Mutating a minibinder against a META domain-containing protein

The target is a META domain-containing protein from Brevibacterium, possibly just one domain of it.

Target sequence: MESSQQPTTQEPRSIVGTWGSDEKSHPYLTFSADGRVEGTDGCNGIFTSYEQTNDGAELEPYISTRRACVGIDPWLKDVTRVAMNGDELVAYSGSDRLGVLKREGDTPGPVHS

Starting binder: SLRVIKKVQANIEKPDSLRSIFRNFIKGFLGEKELDKTVENMVSGLKWQLKNDIPPFEMDKGGKLKLRVDVEMKDGKIVKLVMEAFSELGN

Backbone model:
Amino acid sequence: MESSQQPTTQEPRSIVGTWGSDEKSHPYLTFSADGRVEGTDGCNGIFTSYEQTNDGAELEPYISTRRACVGIDPWLKDVTRVAMNGDELVAYSGSDRLGVLKREGDTPGPVHS
Amino acid sequence: SLRVIKKVQANIEKPDSLRSIFRNFIKGFLGEKELDKTVENMVSGLKWQLKNDIPPFEMDKGGKLKLRVDVEMKDGKIVKLVMEAFSELGN
Repeated sequence: MESSQQPTTQEPRSIVGTWGSDEKSHPYLTFSADGRVEGTDGCNGIFTSYEQTNDGAELEPYISTRRACVGIDPWLKDVTRVAMNGDELVAYSGSDRLGVLKREGDTPGPVHS
Repeated sequence: SLRVIKKVQANIEKPDSLRSIFRNFIKGFLGEKELDKTVENMVSGLKWQLKNDIPPFEMDKGGKLKLRVDVEMKDGKIVKLVMEAFSELGN
């Protein structure tokens, strides 16, 4: 019985789904199959679109709300790109590494109604 | 420095007017494909903020185009928008 693990090339793994942190503020990003990203840095909302890359995504300039939150470090708020590494999603602002999110559950397929 | 480059006040009679008002407000600043996505993101962001009871609020589109959106609420619905755009492009 042959096991064929890799089809042919380095296909990007699906970024679709929700990636979050265990922190109290629960920062997260949800990538939709239609090319939209929404979530929060734990304090303000993050709403934008993304372009898929080989191992992640580059986020378009995005709309973010501007309130202050006491006791929260909204480290995700400046994210411009992300890279998948297994169940981890490493977030960056330009060349600066911001932190890591974890895949939260299964990656859902398109929603049926 | 920031400079006010567009200001619009609009009464909201129907919820679906929100998208067209946002679209008309930003259409001079963004390309057609980016425009539609940005409108949907603005709608989502506004609704998220209002559900979290954060009146009034500001939006910042990645530092390249700064928007300020003030809303008036009545009976849990948006009835008026006051929107300002500020330029950071080139200066």

All structures and binding changes here are computed predictions, not measurements.

Q: The starting binder, our first reference, has no reliable placement on the target. Is the predicted effect on affinity of mutating it with p.Asn41Arg in helix 2, plus p.Glu58Asp and p.Lys61Glu in strand 2, positive, negative, or null?

A: Negative. This candidate has no reliable placement either, so contacts cannot explain the decline.

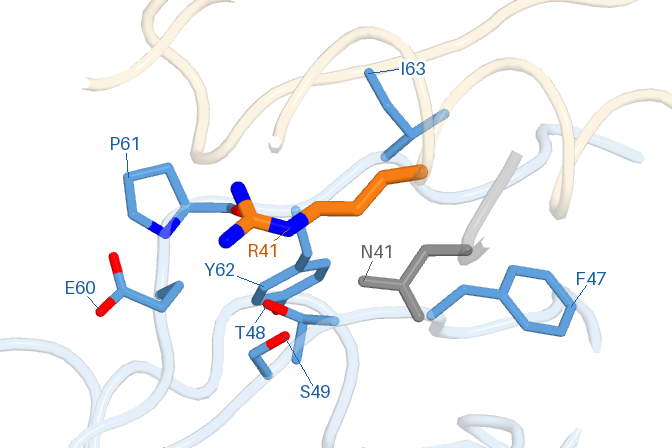
The p.Asn41Arg site with target Phe47, Thr48 and Ser49, showing the old side chain in gray, the new in orange and target residues in blue. Only one of the repeated predictions is pictured each time, with dashes for its possible hydrogen bonds; a bond that most other predictions lack is treated as absent in the text.

Q: Binder Glu40 in helix 2, and Asp60 and Gly62 in strand 2, likewise have no established partners. What do p.Glu40Arg, p.Asp60Arg and p.Gly62Ser do to predicted affinity?

A: They reduce it. The docking remains too uncertain to suggest why.

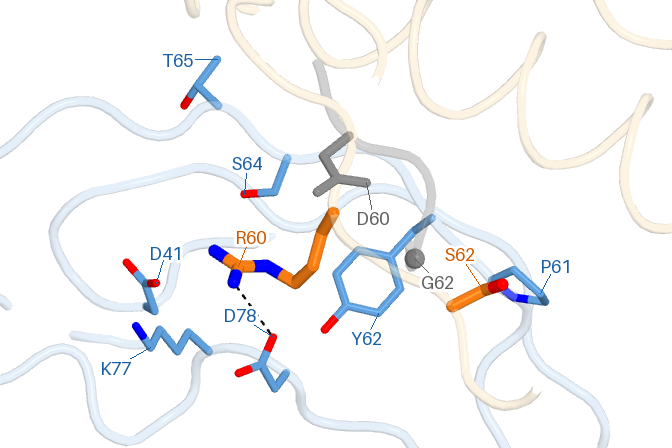
Mutations p.Asp60Arg and p.Gly62Ser with target Pro61, Tyr62 and Ser64.

Q: Still without known contacts, does modelled binding get worse or better with p.Gln49Met in helix 2, p.Ile54Glu in a loop and p.Lys61Leu in strand 2?

A: Better, most likely, and this becomes the reference. A defined complex emerges, with binder Met49 against target Thr65 and binder Leu61 against target Ile63, while binder Glu54 finds no steady partner. Burying nonpolar surface plausibly helps, though no mutation can take sole credit.

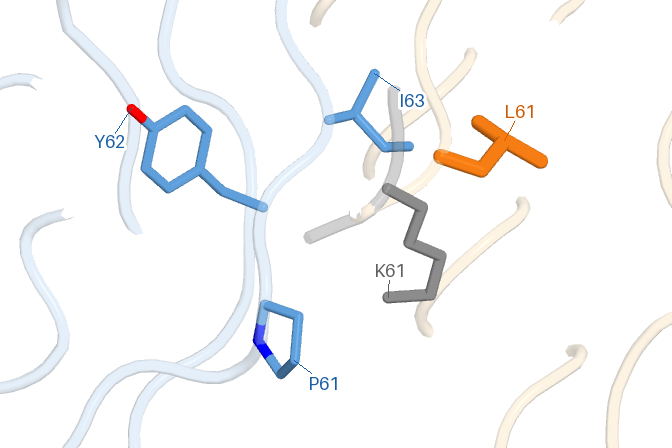
Mutation p.Lys61Leu with target Pro61, Tyr62 and Ile63.

Q: In helix 2, binder Lys37 grazes target Ser49 and Glu60, and binder Thr38 grazes target Ile63. The binder's loop residue Asp53 forms a salt bridge with target Arg67. Could p.Lys37Thr, p.Thr38Arg and p.Asp53Lys weaken the interaction?

A: Yes, they are predicted to weaken it, and the docking becomes uncertain. Putting a positive charge where an acid paired with arginine may contribute.

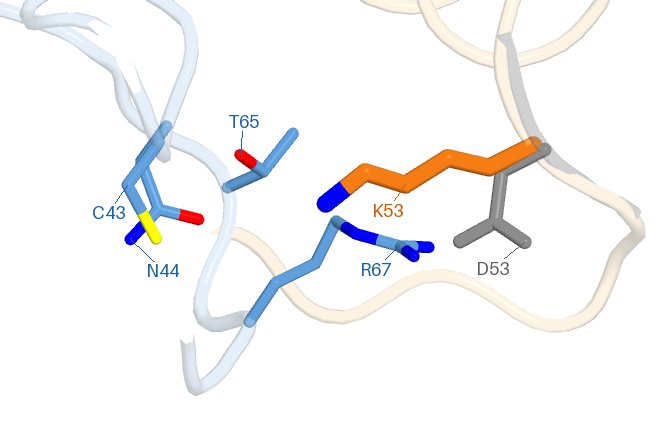
Mutation p.Asp53Lys, overlaid on the reference pose, with target Thr65 and Arg67.

Q: Binder Glu40 and Ser44 brush target Arg36, the serine also reaching target Glu38 and Phe47. Binder Asp60 makes a backbone hydrogen bond with target Ser64 and rests on target Arg66. Is the computed effect of p.Glu40Tyr, p.Ser44Asp and p.Asp60Leu positive, negative, or null?

A: Negative, with no dependable complex. One possibility is repulsion between the binder's new Asp44 and target Glu38.

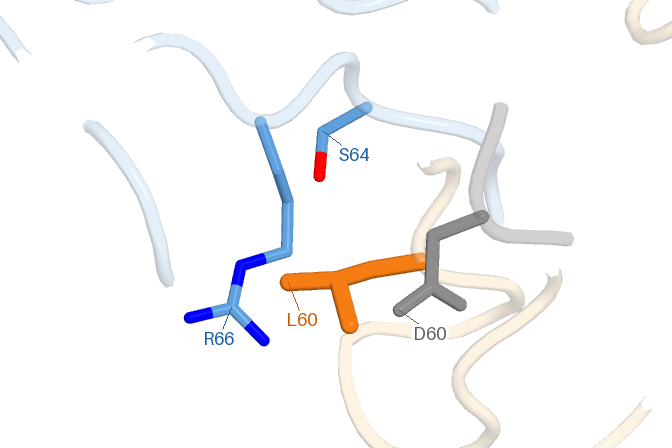
Mutation p.Asp60Leu with target Ser64 and Arg66.

Q: Binder Glu40 skims target Arg36, while binder Asp53 and Glu58 form salt bridges with target Arg67 and Arg66, respectively. What do p.Glu40Asp, p.Asp53Leu and p.Glu58Leu do to expected affinity?

A: They reduce it, and the placement turns unreliable. Leucine cannot form salt bridges, and losing two together may be too much for this reference.

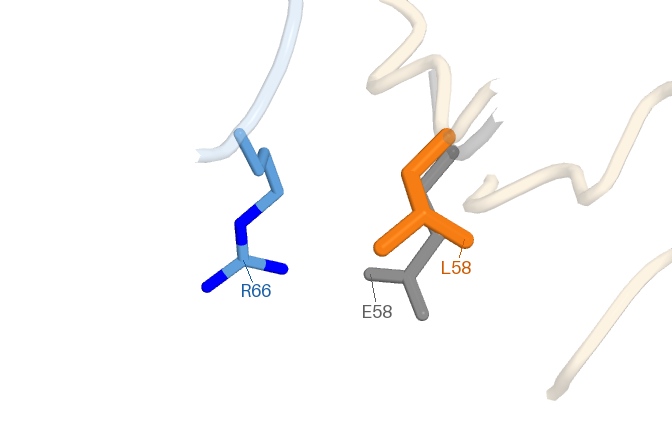
Mutation p.Glu58Leu with target Arg66.

Q: Binder Asp60 contacts target Ser64 and Arg66, binder Leu61 rests on target Ile63, and binder Lys66, in strand 3, lies against the like-charged target Arg66. Does predicted binding get worse or better with p.Asp60Ser, p.Leu61Met and p.Lys66Leu?

A: Most likely neither, so the reference stays. The new residues keep the same partners, and the backbone hydrogen bond survives, needing no particular side chain. Removing the like-charge pairing brings no evident net gain.

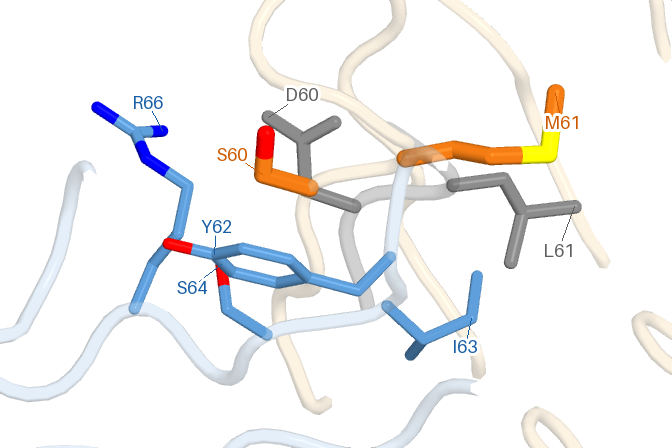
Mutations p.Asp60Ser and p.Leu61Met with target Ile63, Ser64 and Arg66.

Q: Binder Ser44 lightly touches target Arg36, Glu38 and Phe47, binder Met49 meets target Thr65, and binder Gly62 bonds backbone to backbone with target Tyr62. Could p.Ser44Trp, p.Met49Arg and p.Gly62Phe weaken the interaction?

A: Yes, weaker binding is expected, with no clear docking. Two large rings replacing tiny residues may crowd the interface.

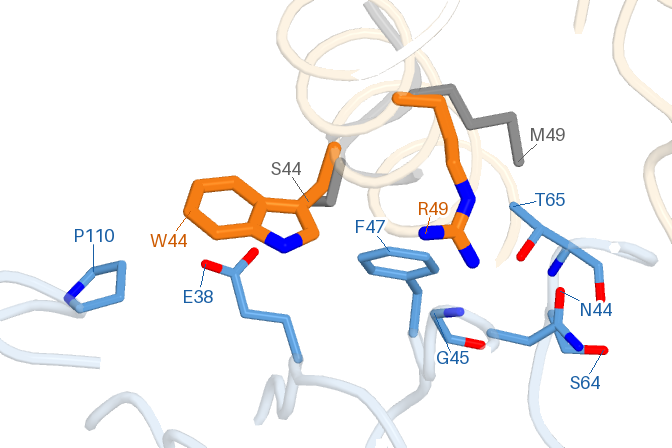
Mutations p.Met49Arg and p.Ser44Trp, overlaid on the reference pose, with target Glu38, Phe47 and Thr65.

Q: Binder Lys37 skims target Ser49 and Glu60, binder Met42 in helix 2 lies on target Ile63, and binder Asp53 pairs with target Arg67. Is the predicted effect of p.Lys37Asp, p.Met42Glu and p.Asp53Glu positive, negative, or null?

A: Strongly negative, and the complex loses definition. Replacing methionine with a charge beside a hydrophobic isoleucine is a plausible cause, though it is not tested alone.

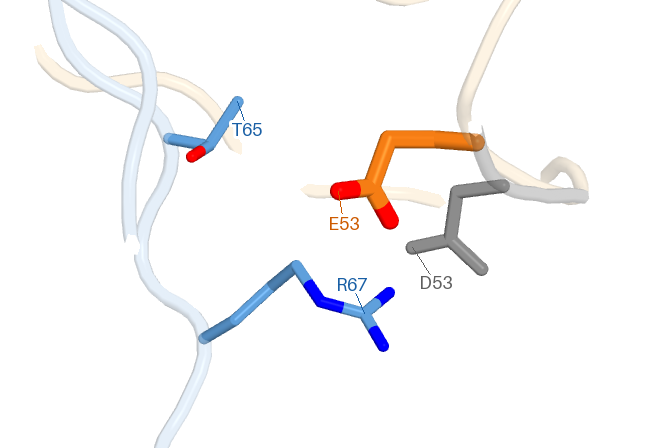
Mutation p.Asp53Glu, overlaid on the reference pose, with target Thr65 and Arg67.

Q: Binder Gly45, in helix 2, only grazes target Phe47, and binder Asp60 contacts target Ser64 and Arg66. What do p.Gly45Ala and p.Asp60Pro do to modelled affinity?

A: They raise it greatly, giving a new reference in which the binder shifts. Its Ala45 nestles against target Phe47 and Ile63, and its Pro60 against target Pro61. Binder Asn41 gains contact with target Arg36 and a hydrogen bond to the backbone of target Thr48, and binder Ser44 hydrogen-bonds to target Glu38. Binder Met49 and Leu61 lose their earlier packing. Alanine may fill a small hydrophobic gap and steady the helix, while proline may favor the new strand alignment; their shares are unknown.

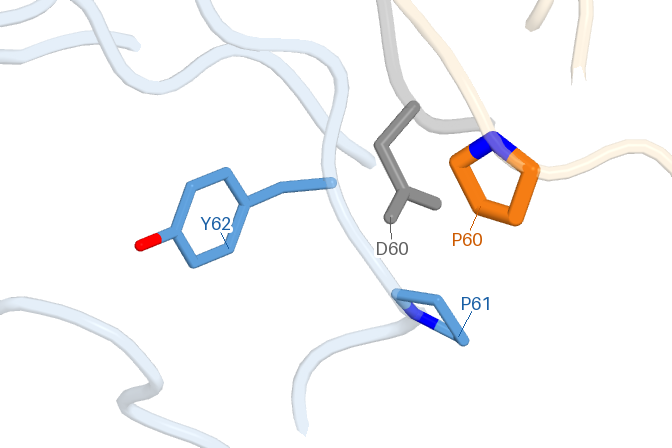
Mutation p.Asp60Pro with target Pro61 and Tyr62, the old binder overlaid on the new pose.

Q: Binder Ser20, in helix 1, has no steady partner. Binder Asn41 sits against target Arg36, Phe47 and Thr48, hydrogen-bonding to the Thr48 backbone and to target Ser49. Does predicted binding get worse or better with p.Ser20Glu and p.Asn41Glu?

A: Much worse, most likely, with no trustworthy placement. Suspicion falls on binder position 41, since glutamate is longer than asparagine and lacks its hydrogen-bond donor.

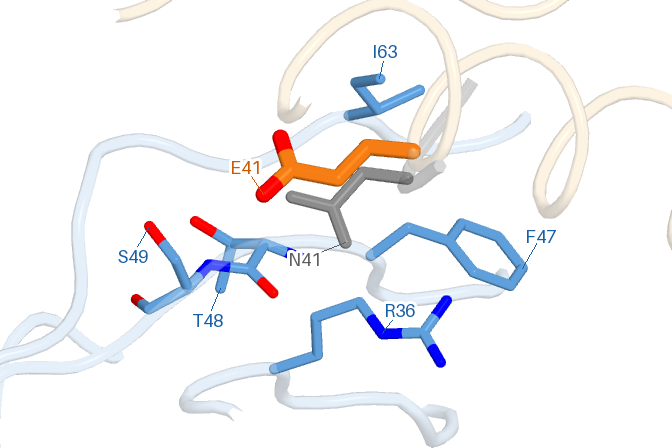
Mutation p.Asn41Glu with target Arg36, Phe47, Thr48 and Ser49.

Q: Binder Asn41 holds those same contacts, and Asn52 in helix 2 has no steady ones. Binder Glu58 now bonds to the backbone of target Ser64 as well as pairing with target Arg66. Could p.Asn41Tyr, p.Asn52Glu and p.Glu58Lys weaken the interaction?

A: Yes, a large loss is predicted, and the docking is again unresolved. Tyrosine may not fit the asparagine's niche, and lysine may repel target Arg66.

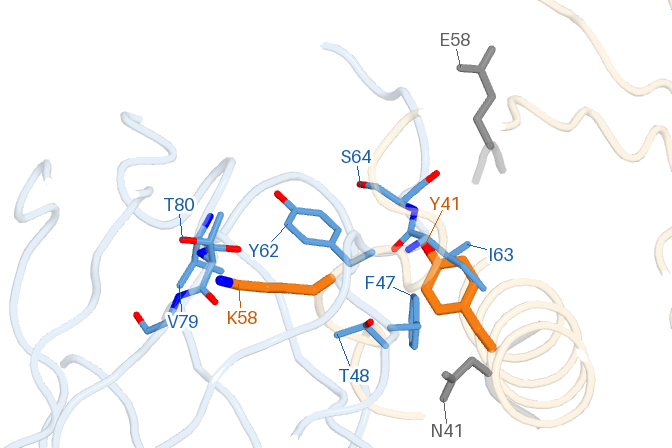
Mutations p.Asn41Tyr and p.Glu58Lys, overlaid on the reference pose, with target Phe47, Thr48 and Ser64.

Q: Binder Lys51, in helix 2, lacks steady contacts, loop residue Pro56 brushes target Thr65 and Arg66, and binder Glu58 engages target Ser64 and Arg66. Is the computed effect of p.Lys51Glu, p.Pro56Ala and p.Glu58Tyr positive, negative, or null?

A: Strongly positive, and this candidate becomes the reference. Binder Tyr58 gives up the salt bridge but keeps the backbone bond and lies against target Arg66, which now pairs with binder Glu88 despite binder Lys66 nearby. Binder Glu51 has no steady partner, Ala56 just skims target Thr65, and Pro60 gains target Tyr62. Binder Pro55 and Phe57 lose their packing on target Arg67 and Thr65, respectively. An aromatic ring can stack well on arginine, which may explain part of the gain.

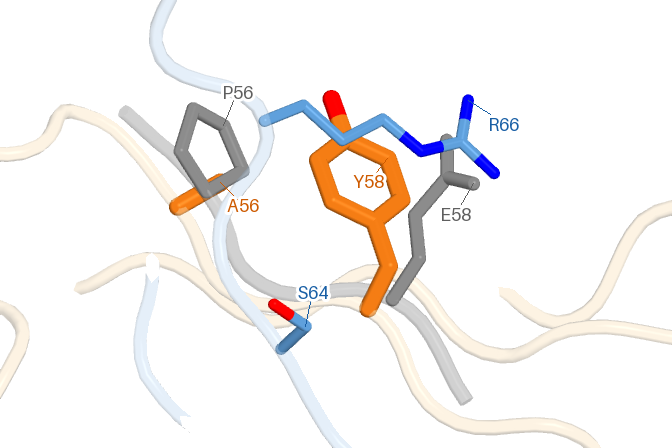
Mutations p.Glu58Tyr and p.Pro56Ala with target Ser64 and Arg66.

Q: Binder Glu40 rests on target Arg36, binder Tyr58 on target Arg66, and binder Met59, in strand 2, on target Ile63. What do p.Glu40Arg, p.Tyr58Glu and p.Met59Val do to predicted affinity?

A: They reduce it, although binder Glu58 regains its salt bridge and Val59 still meets target Ile63. Binder Arg40 hardly reaches target Arg36, perhaps through repulsion. Some contacts appear elsewhere, but binder Asn41 loses its bond to the target backbone, and binder Lys37 and Ala45 lose packing, suggesting a less snug helix.

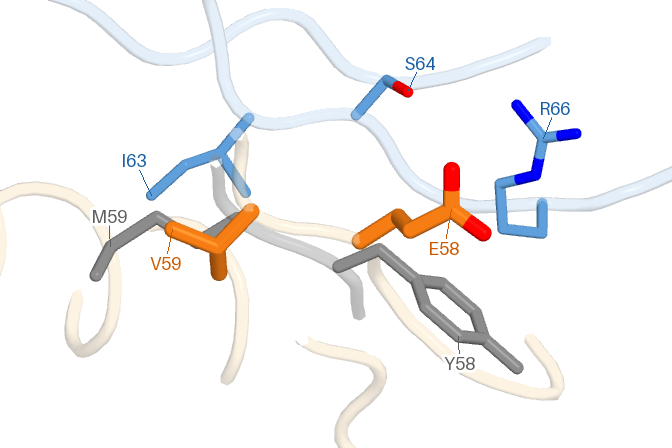
Mutations p.Tyr58Glu and p.Met59Val with target Ile63, Ser64 and Arg66.

Q: Binder Ser44 hydrogen-bonds to target Glu38 and touches target Phe47, while binder Lys66 and loop residue Glu88 flank target Arg66. Does modelled binding get worse or better with p.Ser44Val, p.Lys66Ile and p.Glu88Gln?

A: Most likely neither, and the reference is kept. Binder Val44 packs against both of the serine's partners, though binder Asn41 slips off target Phe47. Binder Ile66 and Gln88 only graze target Arg66, so losing a repulsion may offset losing a salt bridge.

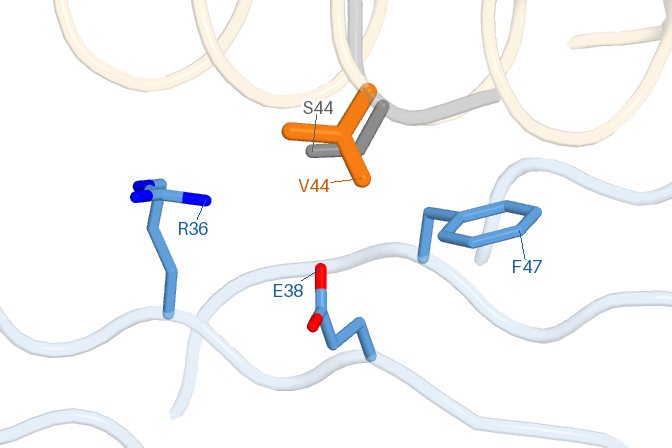
Mutation p.Ser44Val with target Arg36, Glu38 and Phe47.

Q: Binder Lys37 lies against target Gly35 and Arg36. In strand 2, binder Phe57 rests on target Ile63, and binder Tyr58 engages target Ser64 and Arg66. Could p.Lys37Tyr, p.Phe57Leu and p.Tyr58Phe weaken the interaction?

A: Yes, they are predicted to weaken it greatly. Binder Tyr37 moves to target Ser49, and binder Leu57 only brushes target Ile63, Ser64 and Thr65. Binder Phe58 keeps the tyrosine's contacts, so the other two mutations look likelier causes, though the missing hydroxyl could matter.

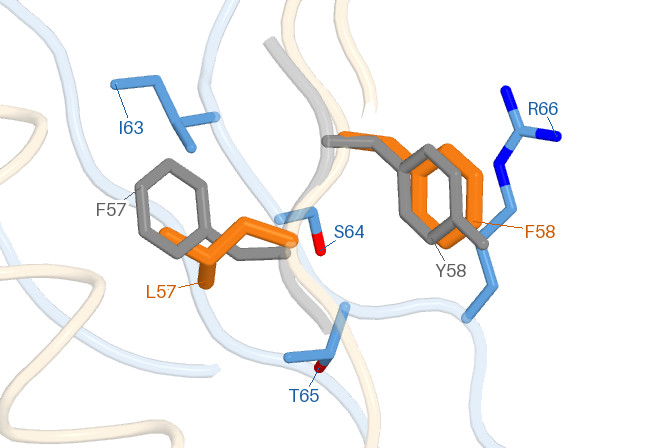
Mutations p.Tyr58Phe and p.Phe57Leu with target Ile63, Ser64, Thr65 and Arg66.

Q: Binder Glu40 touches target Arg36, and binder Ala45 fits against target Phe47 and Ile63. Binder Glu54 now rests on target Thr65 and forms a salt bridge with target Arg67. Is the predicted effect of p.Glu40Asp, p.Ala45Ile and p.Glu54Thr positive, negative, or null?

A: Negative. Binder Asp40 keeps its partner, Ile45 additionally reaches target Ser64, and Met49 regains target Thr65. However, binder Thr54 loses target Arg67, and binder Pro60 leaves target Tyr62. The missing salt bridge or isoleucine's bulk could be responsible.

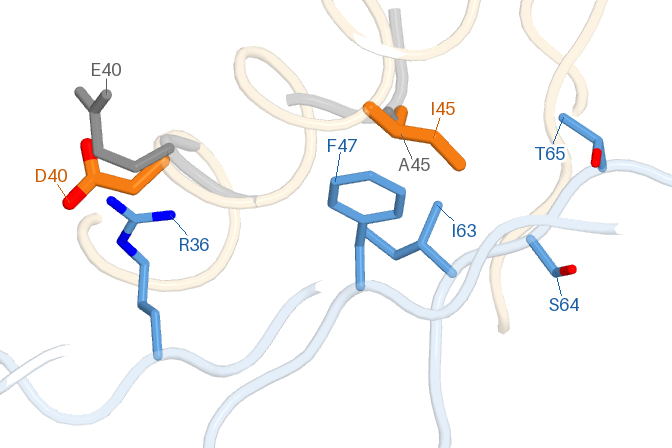
Mutations p.Ala45Ile and p.Glu40Asp with target Arg36, Phe47, Ile63 and Ser64.

Q: Which design is best overall?

A: The reference carrying p.Gly45Ala, p.Gln49Met, p.Lys51Glu, p.Ile54Glu, p.Pro56Ala, p.Glu58Tyr, p.Asp60Pro and p.Lys61Leu. It is predicted to bind far better than the start, with a confidently modelled interface.

Final binder: SLRVIKKVQANIEKPDSLRSIFRNFIKGFLGEKELDKTVENMVSALKWMLENDEPAFYMPLGGKLKLRVDVEMKDGKIVKLVMEAFSELGN

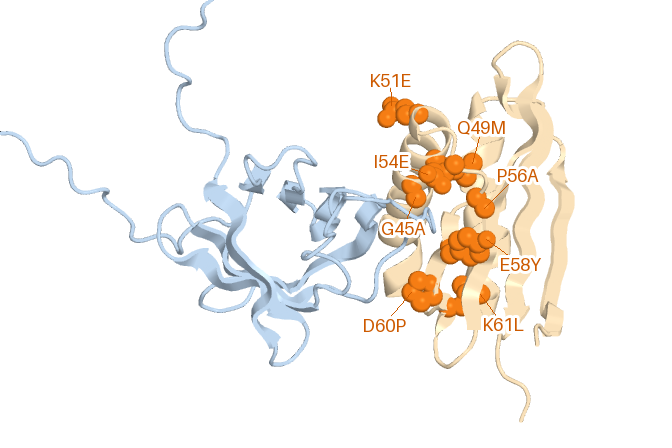
The whole final complex, with the target in pale blue, the binder in pale orange and side chains that differ from the start as orange spheres.

Q: What does this target want from a binder?

A: The predictions favor a helix and a strand sharing a hydrophobic patch around target Phe47 and Ile63. On the binder's helix, that means nonpolar Met42, small Ala45, and Trp48, which covers target Thr40, Asn44, Gly45 and Phe47. Binder Asn41 supplies hydrogen bonds to target Thr48 and Ser49, binder Lys37 and Glu40 rest on target Arg36, and position 44 accepts serine or valine.

On the binder's strand, they favor Phe57 and Met59 against target Ile63, Pro60 against target Pro61 and Tyr62, and Tyr58 against target Arg66, with its backbone bonded to target Ser64. An acid at binder position 54 suits target Arg67, while the salt bridge from binder Glu88 appears dispensable when Lys66 goes too.

They disfavor replacing binder Asn41, adding charge at 42, putting large side chains at 44 or 45, shrinking Phe57, and placing positive residues at 40 or 58, opposite the target's arginines. Because every candidate combines mutations, each single-position preference remains an inference.